The starting design was an antibody Fv modelled against a GDSL esterase/lipase from the grass family (Poaceae), possibly just one domain of that protein.

Target: MLLSVQAAIAYIPTVVRELREQLRRLRDETGMRRVVVTNLHPMGCTPTFTRLLNYTGCDPLANAGAAQHNAALRSVLSALDPNNRTFLLLDVHTPFAAFLLDDSNGDSDKKRFKSTLRPCCESFRPDGYCGEEDENGTRQYTLCDDAGRYFYWDDVHPTQAAWAAVARTFRAAVKSFLSV

Starting Fv: VH: QVQLQQSDAELVKPGASVKISCKASGYTFTRYPIHWAKQKPEQGLEWIGYINPNTGDTKYNEKFKGKATLTADKSSSTAYMQLNSLTSEDSAVYFCKRYGFEHWGQGTTLTVSS VL: DIQMTQSPASLSVSVGETVTITCRASENIGFLLAWYQQKQGKSPQLLVYAANLLSDGVPSRFSGSGSGTQYSLKINSLQSEDFGSYYCQHLSYDEDTFGGGTRLEIK

Co-folded model of the target and the binder:
């Protein structure tokens, strides 16, 4: 039984409530004038969740959890910063979803990735990690031949190529926000 | 378009067995578990169990252990539920549902009558 | 096992009224709750997922709220097509649990 994954999704209200308090402290107690806050990408599309589906589809419950987190975060920022002067909510969800969920366009950046759901590095064990060796120095993982063609490096982390592709979609917004 | 097409209504005698089918289309059948639910007339929904069609793994509501058996055939993209030792208490509409929020079969009405 | 307690079991109301249906979970289920509408002889249709997110195409007079163990579905300005049965559901990979249902009838 994989209770820890579903328990983590159920914990999202607590996470957002704590985040609200820490963002308030940044605004009121540290004197920070401009803070960029990211939302969650579609977590059900990470290999942690897609492994349960043989890397063929995203987990709808985990994606619903990410959507709920993002909606709650939007409400928190609207209450804390109604004039949008201190916090920029940086939407990383939308550009990730464009690569991971929307297969309807021929965007050249999308075609760069021959794998969007299966990671370049696959641990042998569910609780293992990339780079792990056994007592004899034997690798406990496999590697793909070209990480630049994979969206995910491991169970949770996008590759450098994936971040480069996604970052192009929000660079201007961050630059504009920080310069004012 | 995701569709779950269930078999036609059944009229059976007490003591018999029945096998209800749920044929998936519009997605890769082995990607998602299939859940089953029972709804008696004018009553609520009751979860029966699930099957992972890729691995064959199942889990049952304790109430339905021994009553229901869930199987899946990858080659026909079809999940099955067999109900054994039927009584009038088994008369209900039975639904299959794909793991997630949205995709339900149309329901199969089972009537157990002497 | 998680228990879902839904209330009321039935309501008799008029078009234009506002209705609230509640579900209580036996333990914290977070956002893993959905609301469905079911018409006579039909399969359930998704209204709300993740406790308070409206499914595409569902009218804005429907809203979900709640977290932890207490959840509500609200229907503002009830329309004639809203009569039918409503169910909450807790969802997981390997288990579903349904509330007992609420039958919404014309007064």
């Amino acid at each position: 039984m994989l209770l820890s994954v579903q328990a983590a999704i159920a914990y999202i209200p607590t996470v957002v409530r704590e985040l609200r308090e820490q963002l308030r402290r940044l605004r009121d107690e540290t004197g920070m004038r401009r803070v960029v806050v990211t939302n969650l990408h579609p977590m059900g599309c990470t290999p942690t969740f897609t492994r349960l589906l043989n890397y063929t589809g995203c987990d709808p419950l985990a994606n619903a959890g990410a959507a709920q987190h993002n909606a709650a975060l939007r409400s928190v920022l609207s209450a804390l910063d109604p004039n949008n002067r201190t916090f920029l909510l940086l939407d990383v969800h939308t550009p990730f979803a464009a690569f991971l969920l929307d297969d309807s366009n021929g965007d050249s950046d999308k075609k760069r990735f021959k794998s969007t759901l299966r990671p370049c590095c696959e641990s042998f064990r569910p609780d293992g990690y990339c780079g792990e060796e056994d007592e004899n120095g034997t690798r406990q993982y496999t590697l793909c031949d070209d990480a630049g063609r994979y969206f995910y490096w491991d169970d949770v982390h996008p590759t450098q190529a994936a971040w480069a592709a996604v970052a192009r979609t929000f660079r201007a917004a961050v630059k504009s926000f920080l310069s004012v | 378009q995701v569709q779950l097409q269930q078999s036609d209504a059944e009229l059976v005698k007490p003591g018999a067995s029945v096998k209800i089918s749920c044929k998936a289309s519009g997605y890769t059948f082995t990607r998602y578990p299939i859940h089953w639910a029972k709804q008696k007339p004018e009553q609520g929904l009751e979860w029966i169990g699930y099957i992972n069609p890729n691995t064959g793994d199942t889990k049952y509501n304790e109430k339905f252990k021994g009553k229901a058996t869930l199987t899946a055939d990858k080659s026909s993209s079809t999940a099955y539920m067999q109900l054994n030792s039927l009584t009038s208490e088994d008369s209900a509409v039975y639904f299959c549902k794909r793991y997630g929020f949205e995709h339900w079969g149309q329901g199969t009405t089972l009537t157990v009558s002497s | 096992d998680i228990q879902m307690t839904q209330s009321p079991a039935s309501l008799s109301v008029s078009v234009g009224e506002t209705v609230t249906i509640t579900c209580r979970a036996s333990e914290n289920i977070g956002f893993l709750l959905a609301w469905y509408q079911q018409k006579q002889g039909k399969s359930p249709q998704l209204l709300v997922y993740a406790a308070n997110l409206l499914s595409d195409g569902v009218p804005s007079r429907f809203s979900g709220s709640g977290s932890g163990t207490q959840y509500s579905l609200k229907i503002n300005s009830l329309q004639s097509e809203d009569f039918g049965s409503y169910y909450c559901q807790h969802l997981s990979y390997d288990e579903d649990t349904f509330g007992g249902g609420t039958r919404l009838e014309i007064k």

Numbering is sequential along each chain. H: and L: mark the heavy and light chains, and unprefixed residues belong to the target. All structures and outcomes here were computed, and none was checked by experiment.

The heavy chain sat over a target loop, where H:Arg31 hydrogen-bonded to the Thr56 backbone and H:Tyr99 to Asp59. H:Tyr99 also lay against Pro60 and Leu61, and H:Phe101 against Leu61 and Ala64. The light chain covered the neighbouring helices, with L:Phe31 reaching Ile12, Pro13 and Gln68, L:Leu53 resting on Ala67 and Gln68, and L:Asn52 hydrogen-bonding to Gln68.

## Design 1

With H:p.Pro33Leu/H:p.Asn54Lys/L:p.Ser92Asn, predicted affinity fell far below that of the starting design. H:Pro33 in CDR-H1 had made no stable contact, while H:Asn54 and L:Ser92 had only grazed target Asn54 and Leu61, respectively. The variant had no reliable placement, and such faint contacts do not explain why.

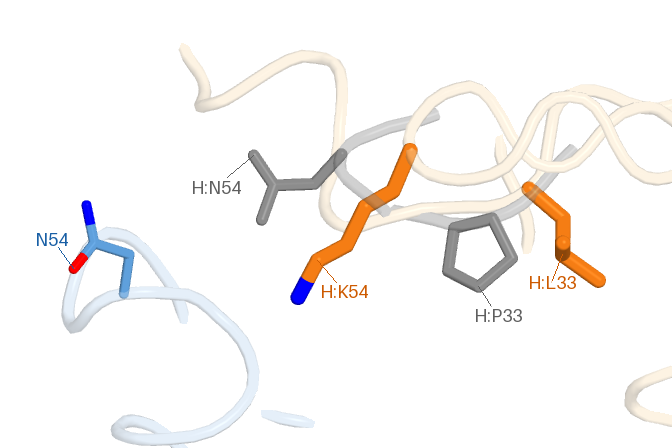
H:p.Pro33Leu and H:p.Asn54Lys are shown with target Asn54, with old side chains gray, new ones orange and target residues blue. Each close-up shows one of several predicted models, with close polar atoms joined by dashes; the description keeps to bonds found in a majority of the models.

## Design 2

Predicted affinity was much lower for H:p.Tyr32Phe/L:p.Gly30Arg/L:p.Phe31Ile, which found no dependable binding mode. H:Tyr32 had skimmed the target loop, and L:Gly30 had brushed Ala10. Losing the L:Phe31 ring from beside Ile12 and Pro13 was a plausible cause, though the substitutions could not be separated.

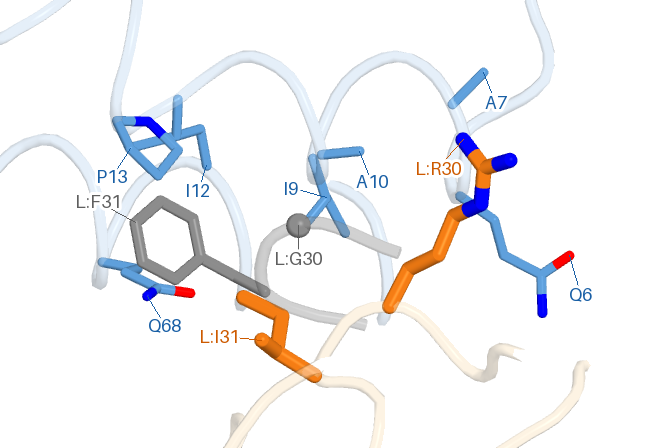
L:p.Phe31Ile and L:p.Gly30Arg are shown with target Gln6, Ala7, Ile9, Ala10, Ile12, Pro13 and Gln68.

## Design 3

H:p.Tyr99Lys/H:p.Gly100Ile/L:p.Ser92Ala sent predicted affinity sharply down, leaving the pose uncertain. In CDR-H3, lysine might pair with Asp59, but it lacks the flat ring that had covered Pro60 and Leu61. Isoleucine also added bulk near Pro60, where glycine had needed little room. Either could have contributed.

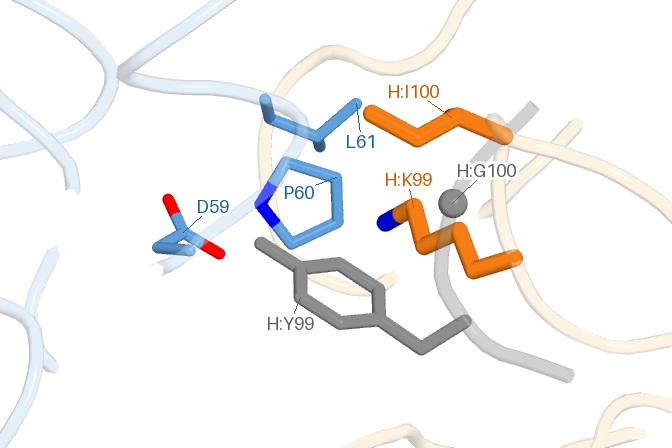
H:p.Tyr99Lys and H:p.Gly100Ile are overlaid on the earlier pose beside target Asp59, Pro60 and Leu61.

## Design 4

For H:p.Tyr32Phe/L:p.Ser92Gly/L:p.Tyr93Ser, predicted affinity again fell steeply. No convincing pose emerged, although all three original residues had been at the fringe, with the CDR-L3 pair just reaching Leu61. The contacts offered no clear explanation.

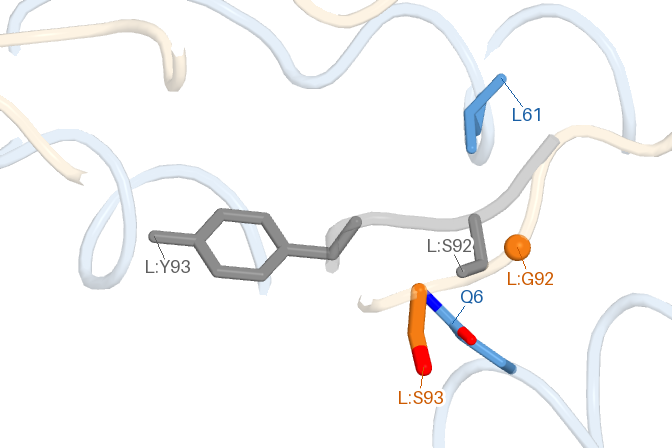
L:p.Tyr93Ser and L:p.Ser92Gly are overlaid on the earlier pose near target Gln6 and Leu61.

## Design 5

A large fall in predicted affinity followed L:p.Phe31Asn/L:p.Asn52Leu/L:p.Leu53Trp. All three positions had contacted Gln68. The substitutions removed an aromatic ring, a hydrogen-bonding amide and a compact hydrophobic side chain together, so the unsettled pose could not be traced to any one.

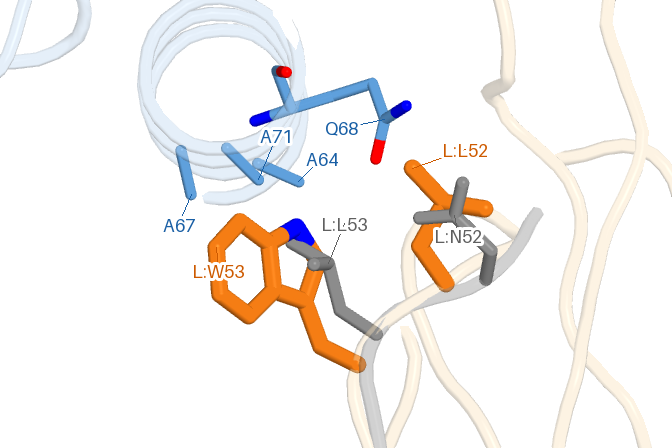
L:p.Leu53Trp and L:p.Asn52Leu are overlaid on the earlier pose with target Ala64, Ala67, Gln68 and Ala71.

## Design 6

L:p.Leu53Glu alone made predicted affinity far lower. This CDR-L2 leucine had lain against Ala67 and Gln68, and the glutamate variant could not be placed reliably. An alanine-rich helix face probably offers too little to offset the cost of stripping water from a carboxylate.

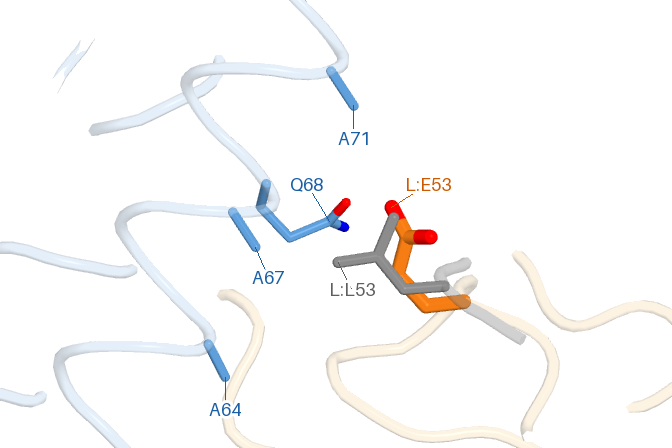
L:p.Leu53Glu is shown facing target Ala64, Ala67, Gln68 and Ala71.

## Design 7

Predicted affinity was essentially unchanged by L:p.Ser92Asp. Serine had brushed Leu61, and aspartate lightly touched Leu2, Gln6 and Leu61, while L:Ala50 lost its contact with Ala64. This edge position seemed to tolerate a charge without benefiting from it. The substitution was not kept.

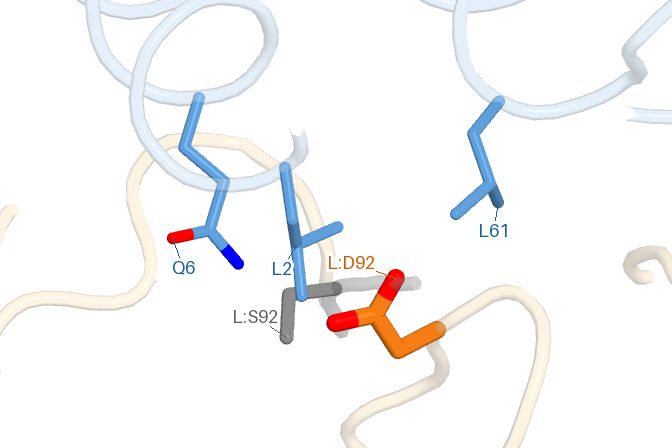
L:p.Ser92Asp is shown near target Leu2, Gln6 and Leu61.

## Design 8

H:p.Tyr32Asn/L:p.Phe31Trp/L:p.Leu53Ile lowered predicted affinity greatly and gave no trustworthy pose. Both light-chain substitutions stayed hydrophobic, but tryptophan is larger than phenylalanine and isoleucine branches closer to the backbone than leucine. Shape may have mattered against the helices, although losing the H:Tyr32 ring could equally have been responsible.

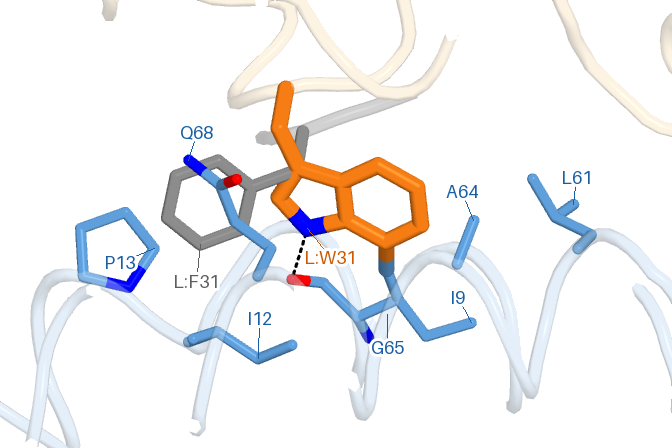
L:p.Phe31Trp is shown among target Ile9, Ile12, Pro13, Leu61, Ala64, Gly65 and Gln68.

## Design 9

With only L:p.Asn52Tyr, predicted affinity dropped a long way. Asparagine had hydrogen-bonded to Gln68, whereas the tyrosine variant had no well-defined placement. Tyrosine can form hydrogen bonds too, but its hydroxyl sits much farther out, suggesting that this site suited a short polar side chain.

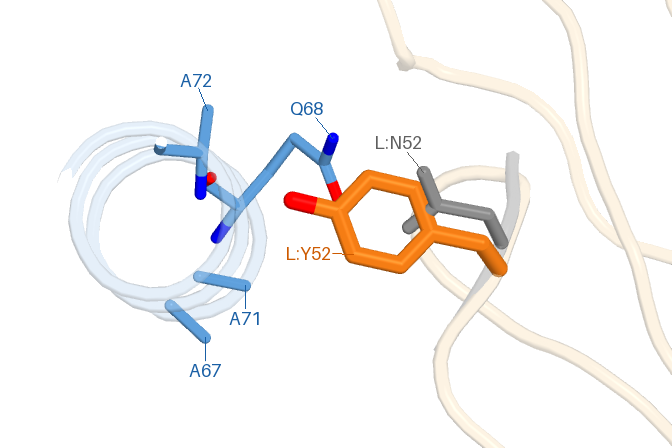
L:p.Asn52Tyr is overlaid on the earlier pose beside target Ala67, Gln68, Ala71 and Ala72.

## Design 10

Predicted affinity was lower with H:p.Phe101Tyr/L:p.Ala50Pro/L:p.Leu53Pro, and the pose was doubtful. All three residues had rested on the helix running from Leu61 to Gln68. The prolines may have distorted CDR-L2, or the added hydroxyl may have sat poorly against nonpolar Leu61 and Ala64.

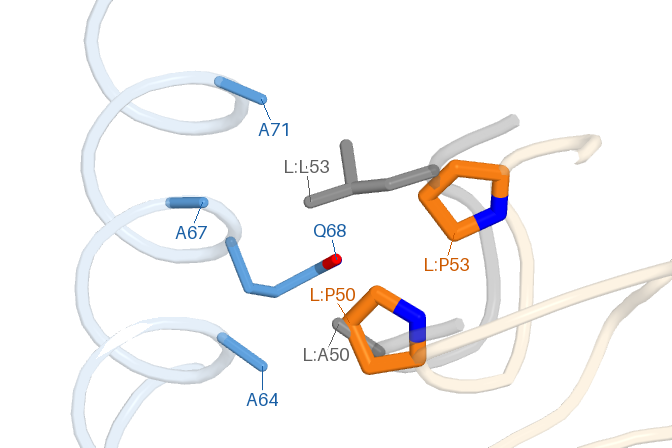
L:p.Leu53Pro and L:p.Ala50Pro are shown with target Ala64, Ala67, Gln68 and Ala71.

## Design 11

L:p.Phe31Asp produced a steep fall in predicted affinity. A small charged group replaced the CDR-L1 ring that had met Ile12, Pro13 and Gln68, and no credible pose remained. Since the isoleucine, asparagine and tryptophan variants had also fallen, albeit alongside other substitutions, both the nonpolar character and the shape of phenylalanine probably counted.

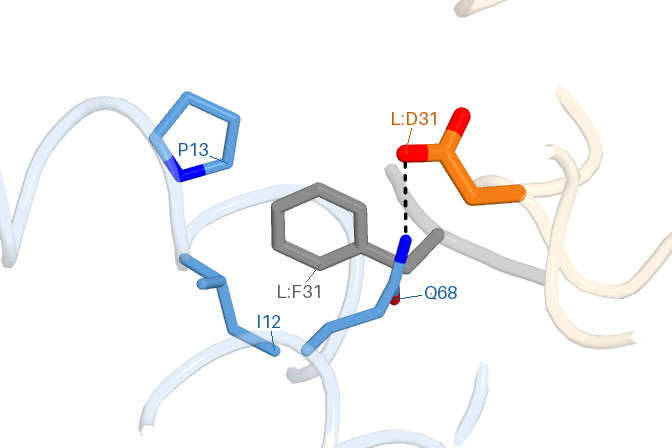
L:p.Phe31Asp is shown beside target Ile12, Pro13 and Gln68.

## Design 12

With H:p.Asn52Tyr, predicted affinity rose. This CDR-H2 asparagine had made no lasting contact. Tyrosine lay against target Leu53 and hydrogen-bonded to its backbone and to Thr56. Its length apparently bridged a gap, bringing a ring to the leucine and polar bonding to the adjoining loop. This design became the current lead.

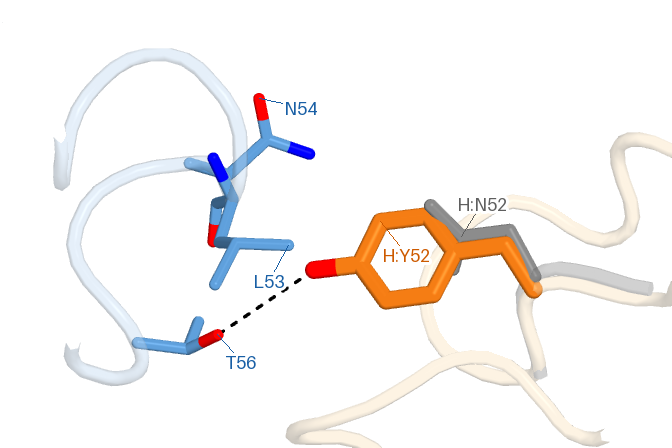
H:p.Asn52Tyr is shown with target Leu53, Asn54 and Thr56, with the old binder laid onto the new pose.

## Design 13

H:p.Tyr52Asn/H:p.Tyr99His/L:p.Asp96Ser left predicted affinity lower than in the current lead. The restored asparagine only grazed target Leu53. Histidine kept the Pro60 contact but lost Leu61 and the Asp59 hydrogen bond, while L:96 stayed out of contact.

Elsewhere, L:Leu32 picked up Leu61, but H:Tyr32 lost the contact with target Leu53 and the hydrogen bond to the Cys58 backbone that it had in the lead. Undoing the previous gain likely explained at least part of the fall.

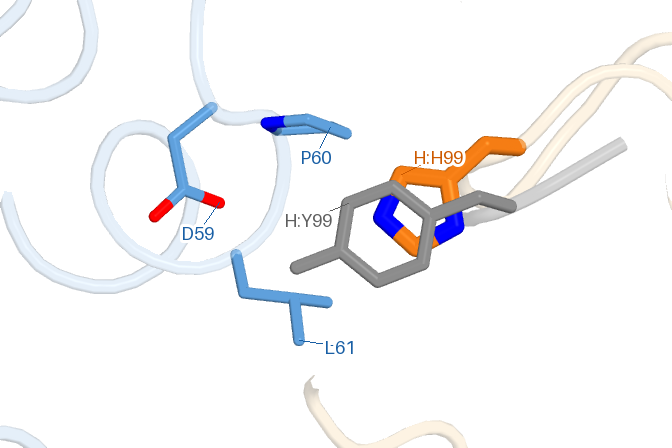
H:p.Tyr99His is shown with target Asp59, Pro60 and Leu61.

## Design 14

Predicted affinity was higher with H:p.Phe29Leu/H:p.Asn54Tyr/H:p.Glu102Asp. In the lead, H:Asn54 had hydrogen-bonded to target Asn54, whereas tyrosine lay across that residue and Thr56. H:Tyr52 gained a hydrogen bond to target Asn54, and the L:Ala50 backbone gained one to Gln68. H:Arg31 lost contact with Gly57, as did L:Phe31 with Pro13.

H:29 and H:102 made no stable contact before or after. Broader coverage of the loop by the new ring was therefore a reasonable explanation, though indirect effects remained possible. All three substitutions were carried into the new current lead.

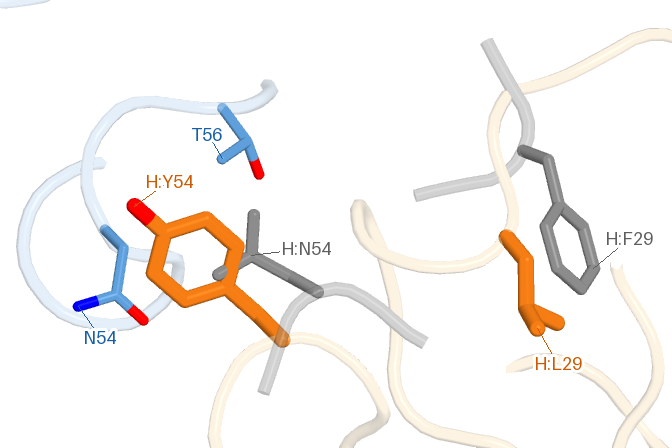
H:p.Asn54Tyr and H:p.Phe29Leu are shown with target Asn54 and Thr56.

## Design 15

After H:p.Tyr99Phe/L:p.Ile29Leu/L:p.Ala50Lys, predicted affinity fell far below the current lead's. The Fv moved to a different site, with H:Phe99 against Ala97, L:Lys50 brushing Ala98 and Phe99, and the previously uninvolved L:29 grazing Thr169. Removing the hydroxyl that could bond to Asp59, or crowding a lysine in near Gln68, may have disfavored the earlier pose.

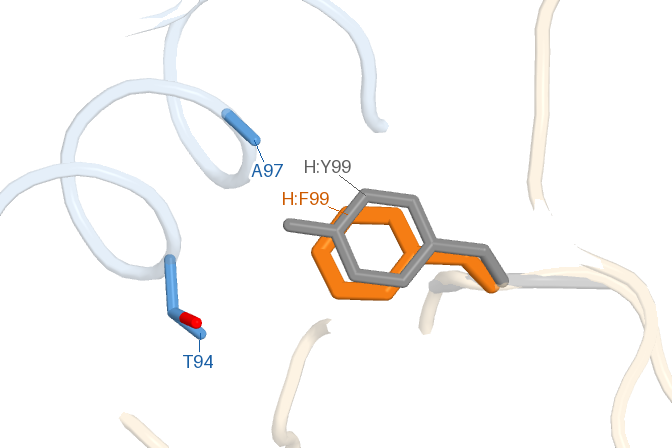
H:p.Tyr99Phe is shown with target Thr94 and Ala97, with the old binder laid onto the new pose.

## What the predictions favored

Design 14 was the best overall, carrying H:p.Phe29Leu/H:p.Asn52Tyr/H:p.Asn54Tyr/H:p.Glu102Asp. Its predicted affinity was much higher than the starting design's, with moderate confidence in the modelled interface.

Final Fv: VH: QVQLQQSDAELVKPGASVKISCKASGYTLTRYPIHWAKQKPEQGLEWIGYIYPYTGDTKYNEKFKGKATLTADKSSSTAYMQLNSLTSEDSAVYFCKRYGFDHWGQGTTLTVSS VL: DIQMTQSPASLSVSVGETVTITCRASENIGFLLAWYQQKQGKSPQLLVYAANLLSDGVPSRFSGSGSGTQYSLKINSLQSEDFGSYYCQHLSYDEDTFGGGTRLEIK

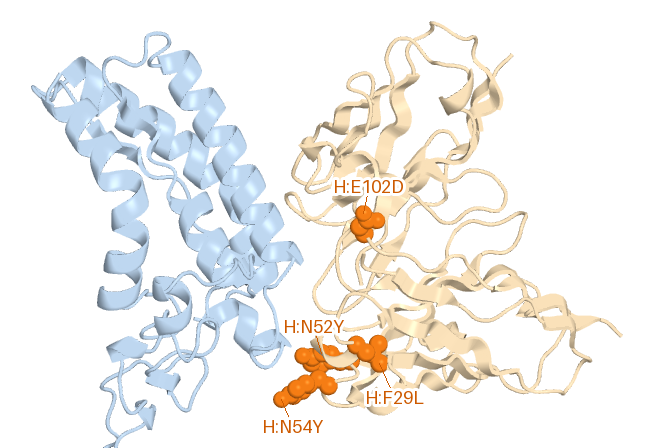
The whole final complex is shown with the target pale blue, the binder pale orange and side chains that differ from the start as orange spheres.

Around the target stretch from Leu53 to Asp59, the predictions favored tyrosines, which offer both a ring and a hydrogen-bonding group. H:Tyr52 had the clearest support, while H:Tyr54, H:Tyr32 and H:Tyr99 were changed only in combinations. H:Arg31 held Thr56, and L:Tyr93 ended up bonding to Asp59 and covering Val5, Gln6, Ile9, Leu52 and Leu61.

On the helices, the predictions favored well-fitted nonpolar side chains. H:Phe101, L:Leu32 and L:Leu91 surrounded Leu61, L:Phe31 covered Ile9, Ile12, Ala64 and Gly65, and L:Leu53 lay on Ala67. Gln68 took hydrogen bonds from L:Asn52 and the L:Ala50 backbone.

The clearest things to avoid were acidic residues at L:31 or L:53 and a bulky ring at L:52, each of which sharply lowered predicted affinity on its own.